Reshaping a nanobody interface with a ribonucleotide reductase

A glutamate stands out, with its negative charge, among the largely hydrophobic helical residues of a site on the ribonucleoside-diphosphate reductase alpha chain/ribonucleoside-triphosphate reductase of Alkalibacterium. This protein, possibly represented by just one domain, is the target, and the binder is a 120-residue nanobody. Nothing here is measured: the complexes are predicted, and each outcome rests on a computed assessment of the interface.

Target sequence: MTGVGFKATKKTLRNLTDIRTNTTLLHSEYKPVPVEKRLENTKVVKMENGYAKIYVGDSKEGWVESLAEYLNLLTKVENEDIHTIKISYNSVRPEGERLKTFGGTASGPAPLQEMFAGIDNVLKNKVDPYLDPIETDDKGYGSVRPVHILDIGNLIGANVVVGGKRIF

Starting nanobody: QVQLQESGGGLVQPGGSLRLSCAASGSIRIIIIAGWYRQTPGNQRELVATIILGVLTYYADSLKGRFTISRENAENTVYLQMNSLKPEDTAIYYCKYFVLLPSRSLEEYWGQGTQVTVSS

Predicted starting complex, target first:
Amino acid sequence: MTGVGFKATKKTLRNLTDIRTNTTLLHSEYKPVPVEKRLENTKVVKMENGYAKIYVGDSKEGWVESLAEYLNLLTKVENEDIHTIKISYNSVRPEGERLKTFGGTASGPAPLQEMFAGIDNVLKNKVDPYLDPIETDDKGYGSVRPVHILDIGNLIGANVVVGGKRIF
Amino acid sequence: QVQLQESGGGLVQPGGSLRLSCAASGSIRIIIIAGWYRQTPGNQRELVATIILGVLTYYADSLKGRFTISRENAENTVYLQMNSLKPEDTAIYYCKYFVLLPSRSLEEYWGQGTQVTVSS
Repeated sequence: MTGVGFKATKKTLRNLTDIRTNTTLLHSEYKPVPVEKRLENTKVVKMENGYAKIYVGDSKEGWVESLAEYLNLLTKVENEDIHTIKISYNSVRPEGERLKTFGGTASGPAPLQEMFAGIDNVLKNKVDPYLDPIETDDKGYGSVRPVHILDIGNLIGANVVVGGKRIF
Repeated sequence: QVQLQESGGGLVQPGGSLRLSCAASGSIRIIIIAGWYRQTPGNQRELVATIILGVLTYYADSLKGRFTISRENAENTVYLQMNSLKPEDTAIYYCKYFVLLPSRSLEEYWGQGTQVTVSS
């Protein structure tokens, strides 16, 4: 005999993604590392004191990886003990550095900083407090709705893929 | 290079279920956004569901609670589980991926579509 239970909670409501809205986002001061020490790929270090640090890699892949790791820290159950996320941009090439492959100059870390700050603002109801606010449960999970997903997607398109493809 | 192929469409009775699959051939480094769209004759494609980086999901309001988008990590496959189907869900369903390629290009790909028919 197998028991099959059905549980109806805020987290089981369809059309919504549960994401923690109660973490502190910190941006490390930008102190660029020498070219030979730049990470190409993003690295995440989780600490026992509830801190996680994201070291952004200096590549398009690295930038996308940093977003993916940020979202994983907020959505996956194994990360529920993380209360503070700190992002280091020190591997990201500084603004004005010449790009080798396609010409032009690097943006520096500012677009990423703006993206992460913008996403944090969406999750904390700072974008428009009168429009469809996220309700956070007793474990710190909020249910993002279509307007929030669109806002996050626009932030990604505006900041991470500047000059590239639109996401939506 | 990358080709998307939908499967799992077909004829189903009202109240029934289908699971659509979108599989990619070719090399993809990261799927940034995957989505399902549907289209009826004479109308524009409408977004049905989207999943961002495998974690954030969006659903059209008219489909609330009946459809679930998910992603298979190892196979670059995205699914649409469609429950409690209604005749108004009859359409051609397309998947779309926005991806980072191994070449580091950011690219968009569409599938060829699969017919879903819900008979009244």

Numbering runs sequentially along each chain and follows no antibody scheme. Every replacement is in the binder.

(1) The first candidate carries K96M, L100D and R104Y in CDR3. In the starting design, K96 grazes target I167, L100 rests against target K60 and E61, and R104 forms a salt bridge with target E40. The replacements are predicted to impair binding, so the starting design stays. No reliable placement emerges; a lost salt bridge and an aspartate near the target's acidic E61 are both plausible causes.

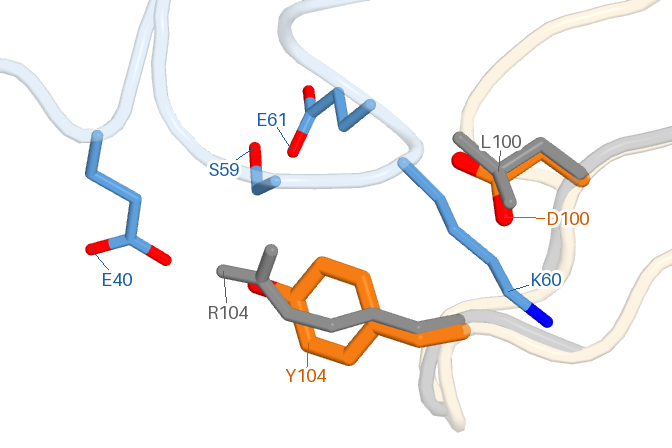
R104Y and L100D laid onto the earlier pose near target E40, S59, K60 and E61, with old side chains gray, new ones orange and target residues blue. Here and below, any dashes link polar atoms that lie close in one sampled model; the text goes by what most predictions agree on, which may be fewer bonds.

(2) Next come I52F, T57P and F98L. In CDR2, I52 lightly touches target I149, I156 and F168, and T57 hydrogen-bonds to target T17; in CDR3, F98 lies against target I167. By the score, this candidate is inferior to the starting design and is dropped. Its binding geometry is uncertain. Proline has neither a hydroxyl nor a backbone NH, so it may undo the hydrogen bonding.

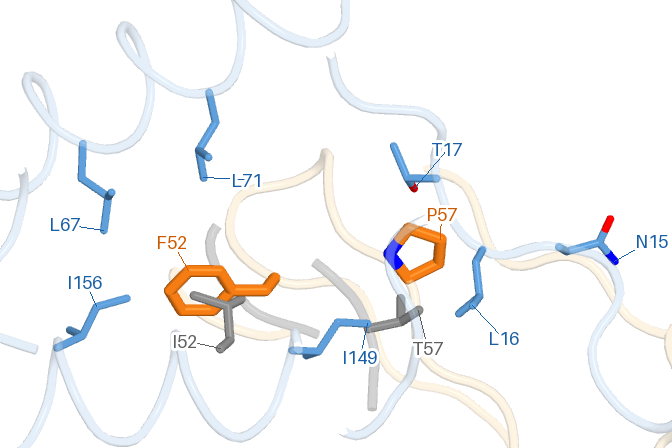
I52F and T57P with target N15, L16, T17, L67, L71, I149 and I156.

(3) L53A and Y58A shorten two CDR2 side chains, while S105E adds a charge to CDR3. L53 contacts target L67 and A68, Y58 contacts target P146 and I149, and S105 has no steady partner. The combination is predicted to strengthen binding greatly and becomes the best design so far. A53 keeps both partners, A58 keeps target I149, and E105 remains unengaged. Binder I52 now settles against target I149 and V55 against target N72, although R104 loses its bridge to target E40. Smaller side chains may let CDR2 sit closer to the helices, but no single replacement can be credited.

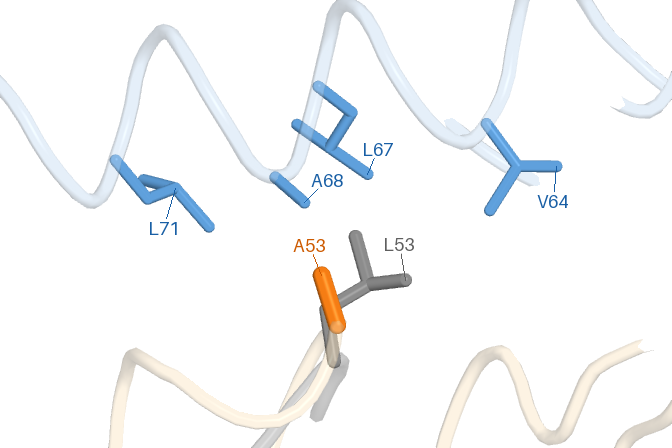
L53A beside target V64, L67, A68 and L71.

(4) The new design receives I52T, F98L and L106F. The old residues all make hydrophobic contacts: I52 with target I149 and I152, F98 with target V161 and I167, and CDR3's L106 with target V160 and V161. A large destabilization of the complex is predicted, and the candidate is discarded. It cannot be placed with confidence. Threonine may be too polar for the target's isoleucines, or phenylalanine too bulky for its valines.

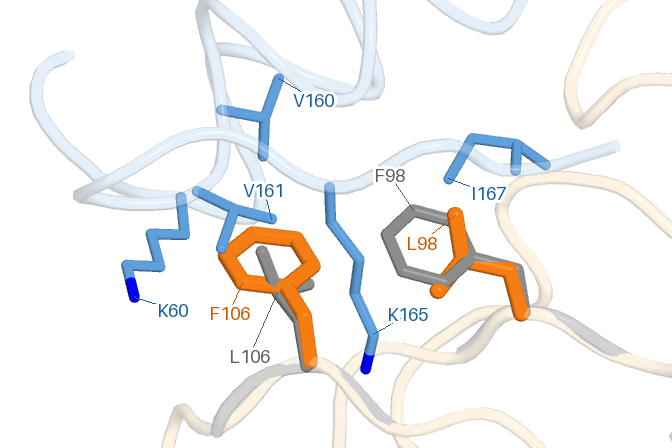
L106F and F98L laid onto the earlier pose, with target K60, V160, V161, K165 and I167.

(5) F98G, L100V and E108A all trim CDR3. F98 lies on target V161 and I167, L100 lies on target K60 and E61, and E108 skims target R166 and I167. Predicted binding is essentially unchanged, so candidate 3 is retained. G98 and V100 keep only marginal contacts, while A108 meets target I167 and binder E107 meets target K165. These gains may offset the losses, and the ring at position 98 appears dispensable in this setting.

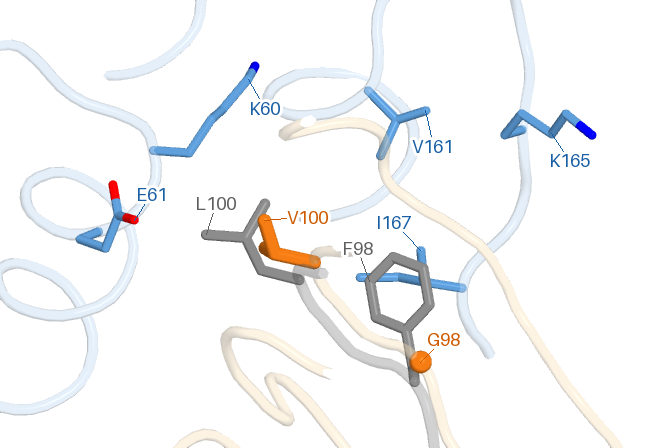
F98G and L100V with target K60, E61, V161, K165 and I167.

(6) This candidate pairs I30R in CDR1 with I52M in CDR2. I30 sits against target E61 and V64, and I52 against target I149 and I152. The pair is predicted to weaken binding sharply and is not kept. No dependable structure results. Although arginine could pair with the glutamate, it may cover the valine poorly, and flexible methionine may fit less snugly than branched isoleucine.

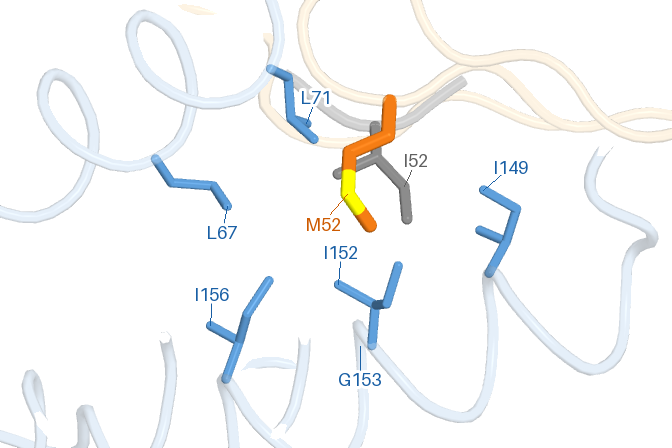
I52M among target L67, L71, I149, I152, G153 and I156.

(7) I30V, F98L and E107D each reduce side-chain size. I30 touches target E61 and V64, F98 touches target V161 and I167, and CDR3's E107 just reaches target K165. The result is inferior by the score, leaving candidate 3 in place. The binder shifts: V30 holds only target V64, L98 and D107 have no steady partners, and L106 leaves target V161. Several small losses of packing probably add up.

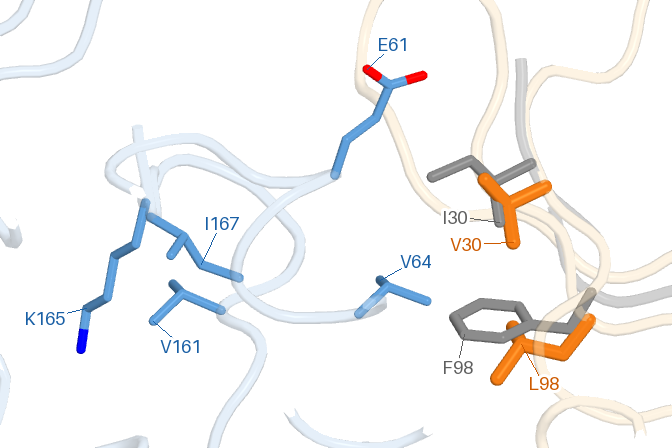
I30V and F98L with target E61, V64, V161, K165 and I167.

(8) T50D, I52L and L56N all fall in CDR2. Each old residue contacts target I149, with I52 also reaching target I152 and L56 reaching target L71. The changes are predicted to impair binding severely and are set aside. The model finds no convincing arrangement, perhaps because aspartate and asparagine would have to shed water against a hydrophobic surface that offers few hydrogen bonds in return.

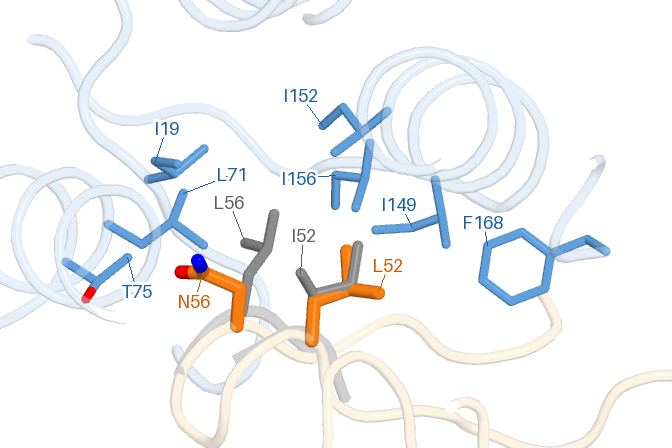
L56N and I52L laid onto the earlier pose, with target I19, L71, T75, I149, I152, I156 and F168.

(9) CDR2 now takes V55P, T57P and A58Y. V55 rests on target L71, N72 and T75, T57 hydrogen-bonds to the backbone of target L16, and A58 touches target I149. By the score the candidate is far inferior, and candidate 3 stands. Its position on the target is unresolved. The starting design accommodates tyrosine at 58, so two prolines distorting the loop are a plausible explanation, though the added bulk may contribute.

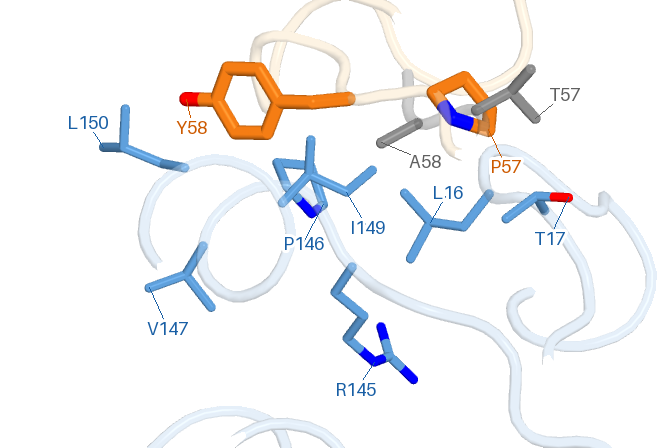
A58Y and T57P with target L16, T17, R145, P146, V147, I149 and L150.

(10) R29L, T57R and L100R alter all three loops. CDR1's R29 forms a salt bridge with target E61, T57 bonds to the backbone of target L16, and L100 contacts target K60 and E61. Weaker binding is predicted, so none is carried forward. L29 lies against target K60 and E61, R100 keeps target K60, R57 makes only glancing contacts, and I30 loses target E61. Giving up both the salt bridge and the hydrogen bond, with little new packing, may account for the decline.

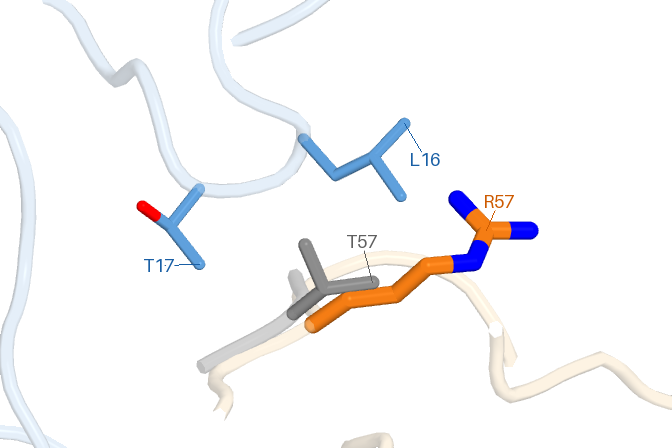
T57R beside target L16 and T17.

(11) R29L is now paired with R104G. Both arginines form salt bridges with target E61, and R104 also has a backbone hydrogen bond to target K60. This candidate is predicted to improve binding and becomes the best design so far. L29 has no steady contact, and G104 only brushes the target. The binder shifts, however, bringing I30 against target K60 and I32 against target I156, and giving T57 a backbone-to-backbone hydrogen bond with target L16. The benefit seems to come from this reseating, which a flexible glycine may permit.

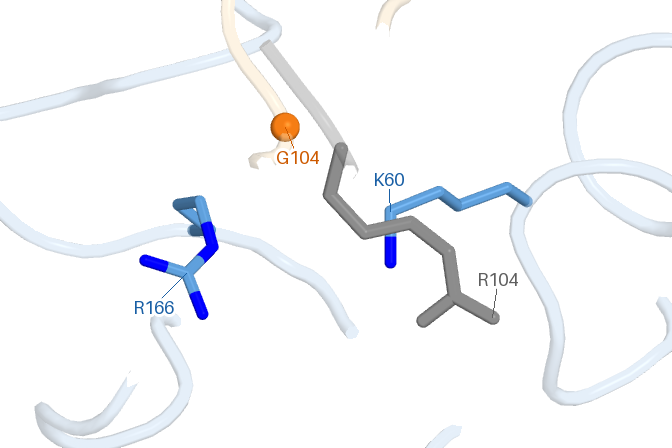
R104G near target K60 and R166, with the old binder laid onto the new pose.

(12) T57I and G104R are applied to that design. T57 contacts target L16 and hydrogen-bonds to the backbone of target L16 and T17, while G104 skims target K60, V160, V161 and R166. The pair is predicted to destabilize the complex greatly and is rejected. In a shifted pose, I57 scarcely meets the target and R104 bonds backbone to backbone with target V162. New contacts form around target I167, but binder P102 loses its bond to target K60, and L106 leaves target I156 and V160. The arginine may undo the earlier reseating, though its effect cannot be separated from the lost threonine bonds.

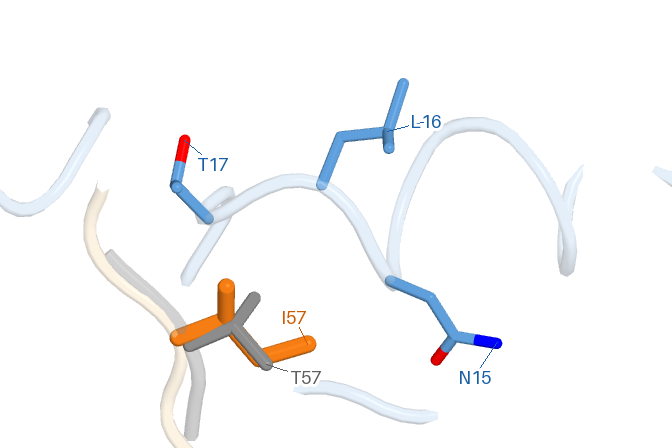
T57I with target N15, L16 and T17.

(13) P102S and S103L change the middle of CDR3. Both old residues touch target F102, and they make backbone hydrogen bonds to target K60 and R166, respectively. The score puts this candidate about level with candidate 11, which is kept. S102 only grazes target K60, but binder L101 takes over the hydrogen bond, and L103 lies against target S59, K60 and W63. With other contacts gained and lost, the loop appears to trade one comparable arrangement for another.

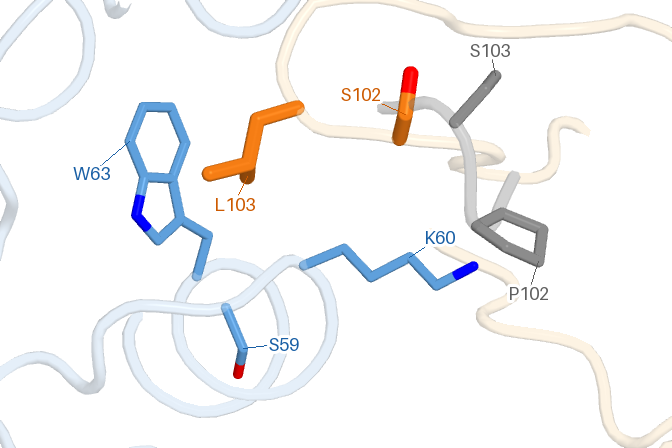
S103L and P102S near target S59, K60 and W63, with the old binder laid onto the new pose.

(14) L56E, T57R and L106D introduce three charges. L56 nestles among target I19, L71, V144 and I149, T57 bonds to the target backbone at L16 and T17, and L106 covers target I156, G157 and V160. Binding is predicted to weaken greatly, and the candidate is abandoned. No trustworthy pose is found. The cost of burying carboxylates in two hydrophobic patches is a likely reason.

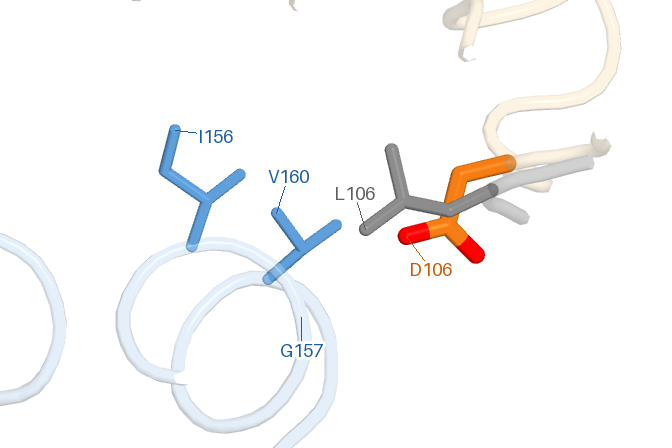
L106D laid onto the earlier pose, with target I156, G157 and V160.

(15) I32R, L56I and S103P are tried together. CDR1's I32 contacts target W63, V64 and I156; L56 contacts target I19, L71, V144 and I149; S103 touches target F102 and bonds to target R166. The candidate is far inferior by the score, so candidate 11 remains. Its placement is too uncertain to show why. Arginine among hydrophobic residues is a natural suspect, but altered branching at 56 or a stiffer CDR3 could also matter.

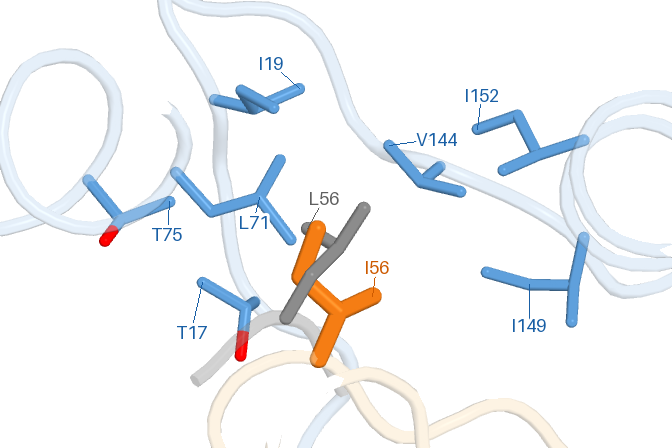
L56I among target T17, I19, L71, T75, V144, I149 and I152.

(16) This candidate combines L29R, T57I and L106A. L29 has no steady partner, T57 bonds to the backbone of target L16 and T17, and L106 covers target I156, G157 and V160. The replacements are predicted to stabilize the complex and are adopted. R29 regains the salt bridge with target E61, I57 rests against target L16, A106 meets target V161, and F98 reaches target G157. The binder loses the contacts of I30 and P102 with target K60, and of I32 with target I156. The restored charge pair and a smaller residue at 106 may outweigh these losses. Since T57I also occurs in candidate 12, its value may depend on the accompanying replacements.

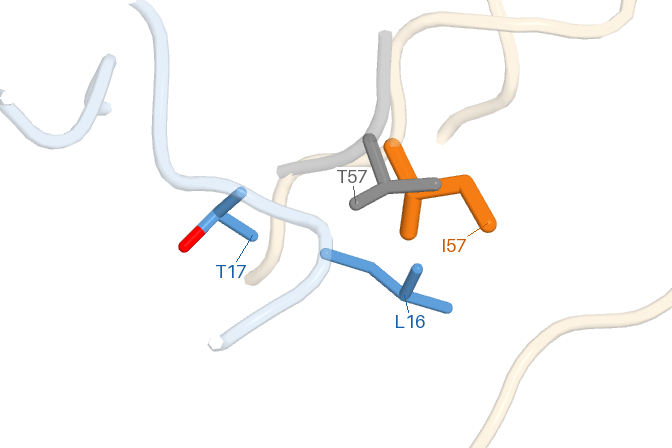
T57I beside target L16 and T17.

Candidate 16 is the best overall. Its interface is confidently predicted, and it is far superior by the score to the starting design, from which it differs by L53A, T57I, Y58A, R104G, S105E and L106A.

Final nanobody: QVQLQESGGGLVQPGGSLRLSCAASGSIRIIIIAGWYRQTPGNQRELVATIIAGVLIAYADSLKGRFTISRENAENTVYLQMNSLKPEDTAIYYCKYFVLLPSGEAEEYWGQGTQVTVSS

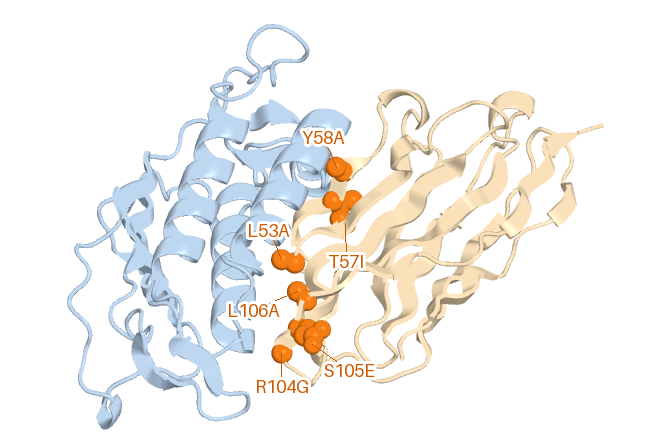
The whole final complex, with the target pale blue, the binder pale orange and side chains that differ from the start as orange spheres.

For this target, the predictions favor a mainly hydrophobic interface centred on CDR2. Binder T50, I52 and A58, together with framework L47, gather around target I149, while V55 and L56 cover target L71 and its surroundings. The favored pattern keeps isoleucine at 52 and leucine at 56, with small side chains at 53 and 58. Position 57 can carry a hydrogen-bonding threonine or, in a suitable setting, an isoleucine against target L16.

In CDR1, the predictions favor isoleucines at 30 and 32 against target V64. An arginine at 29 pairs with target E61, although that bridge is not essential. CDR3 is more adaptable, and its best modelled form has small residues at 104 and 106.

The predictions argue against charged or polar replacements at the hydrophobic contacts of positions 30, 32, 52 and 56, prolines in CDR2, arginine at 57, charge at 100, and an aromatic or acidic residue at 106. Because every candidate changes several residues at once, these preferences describe combinations more securely than individual side chains.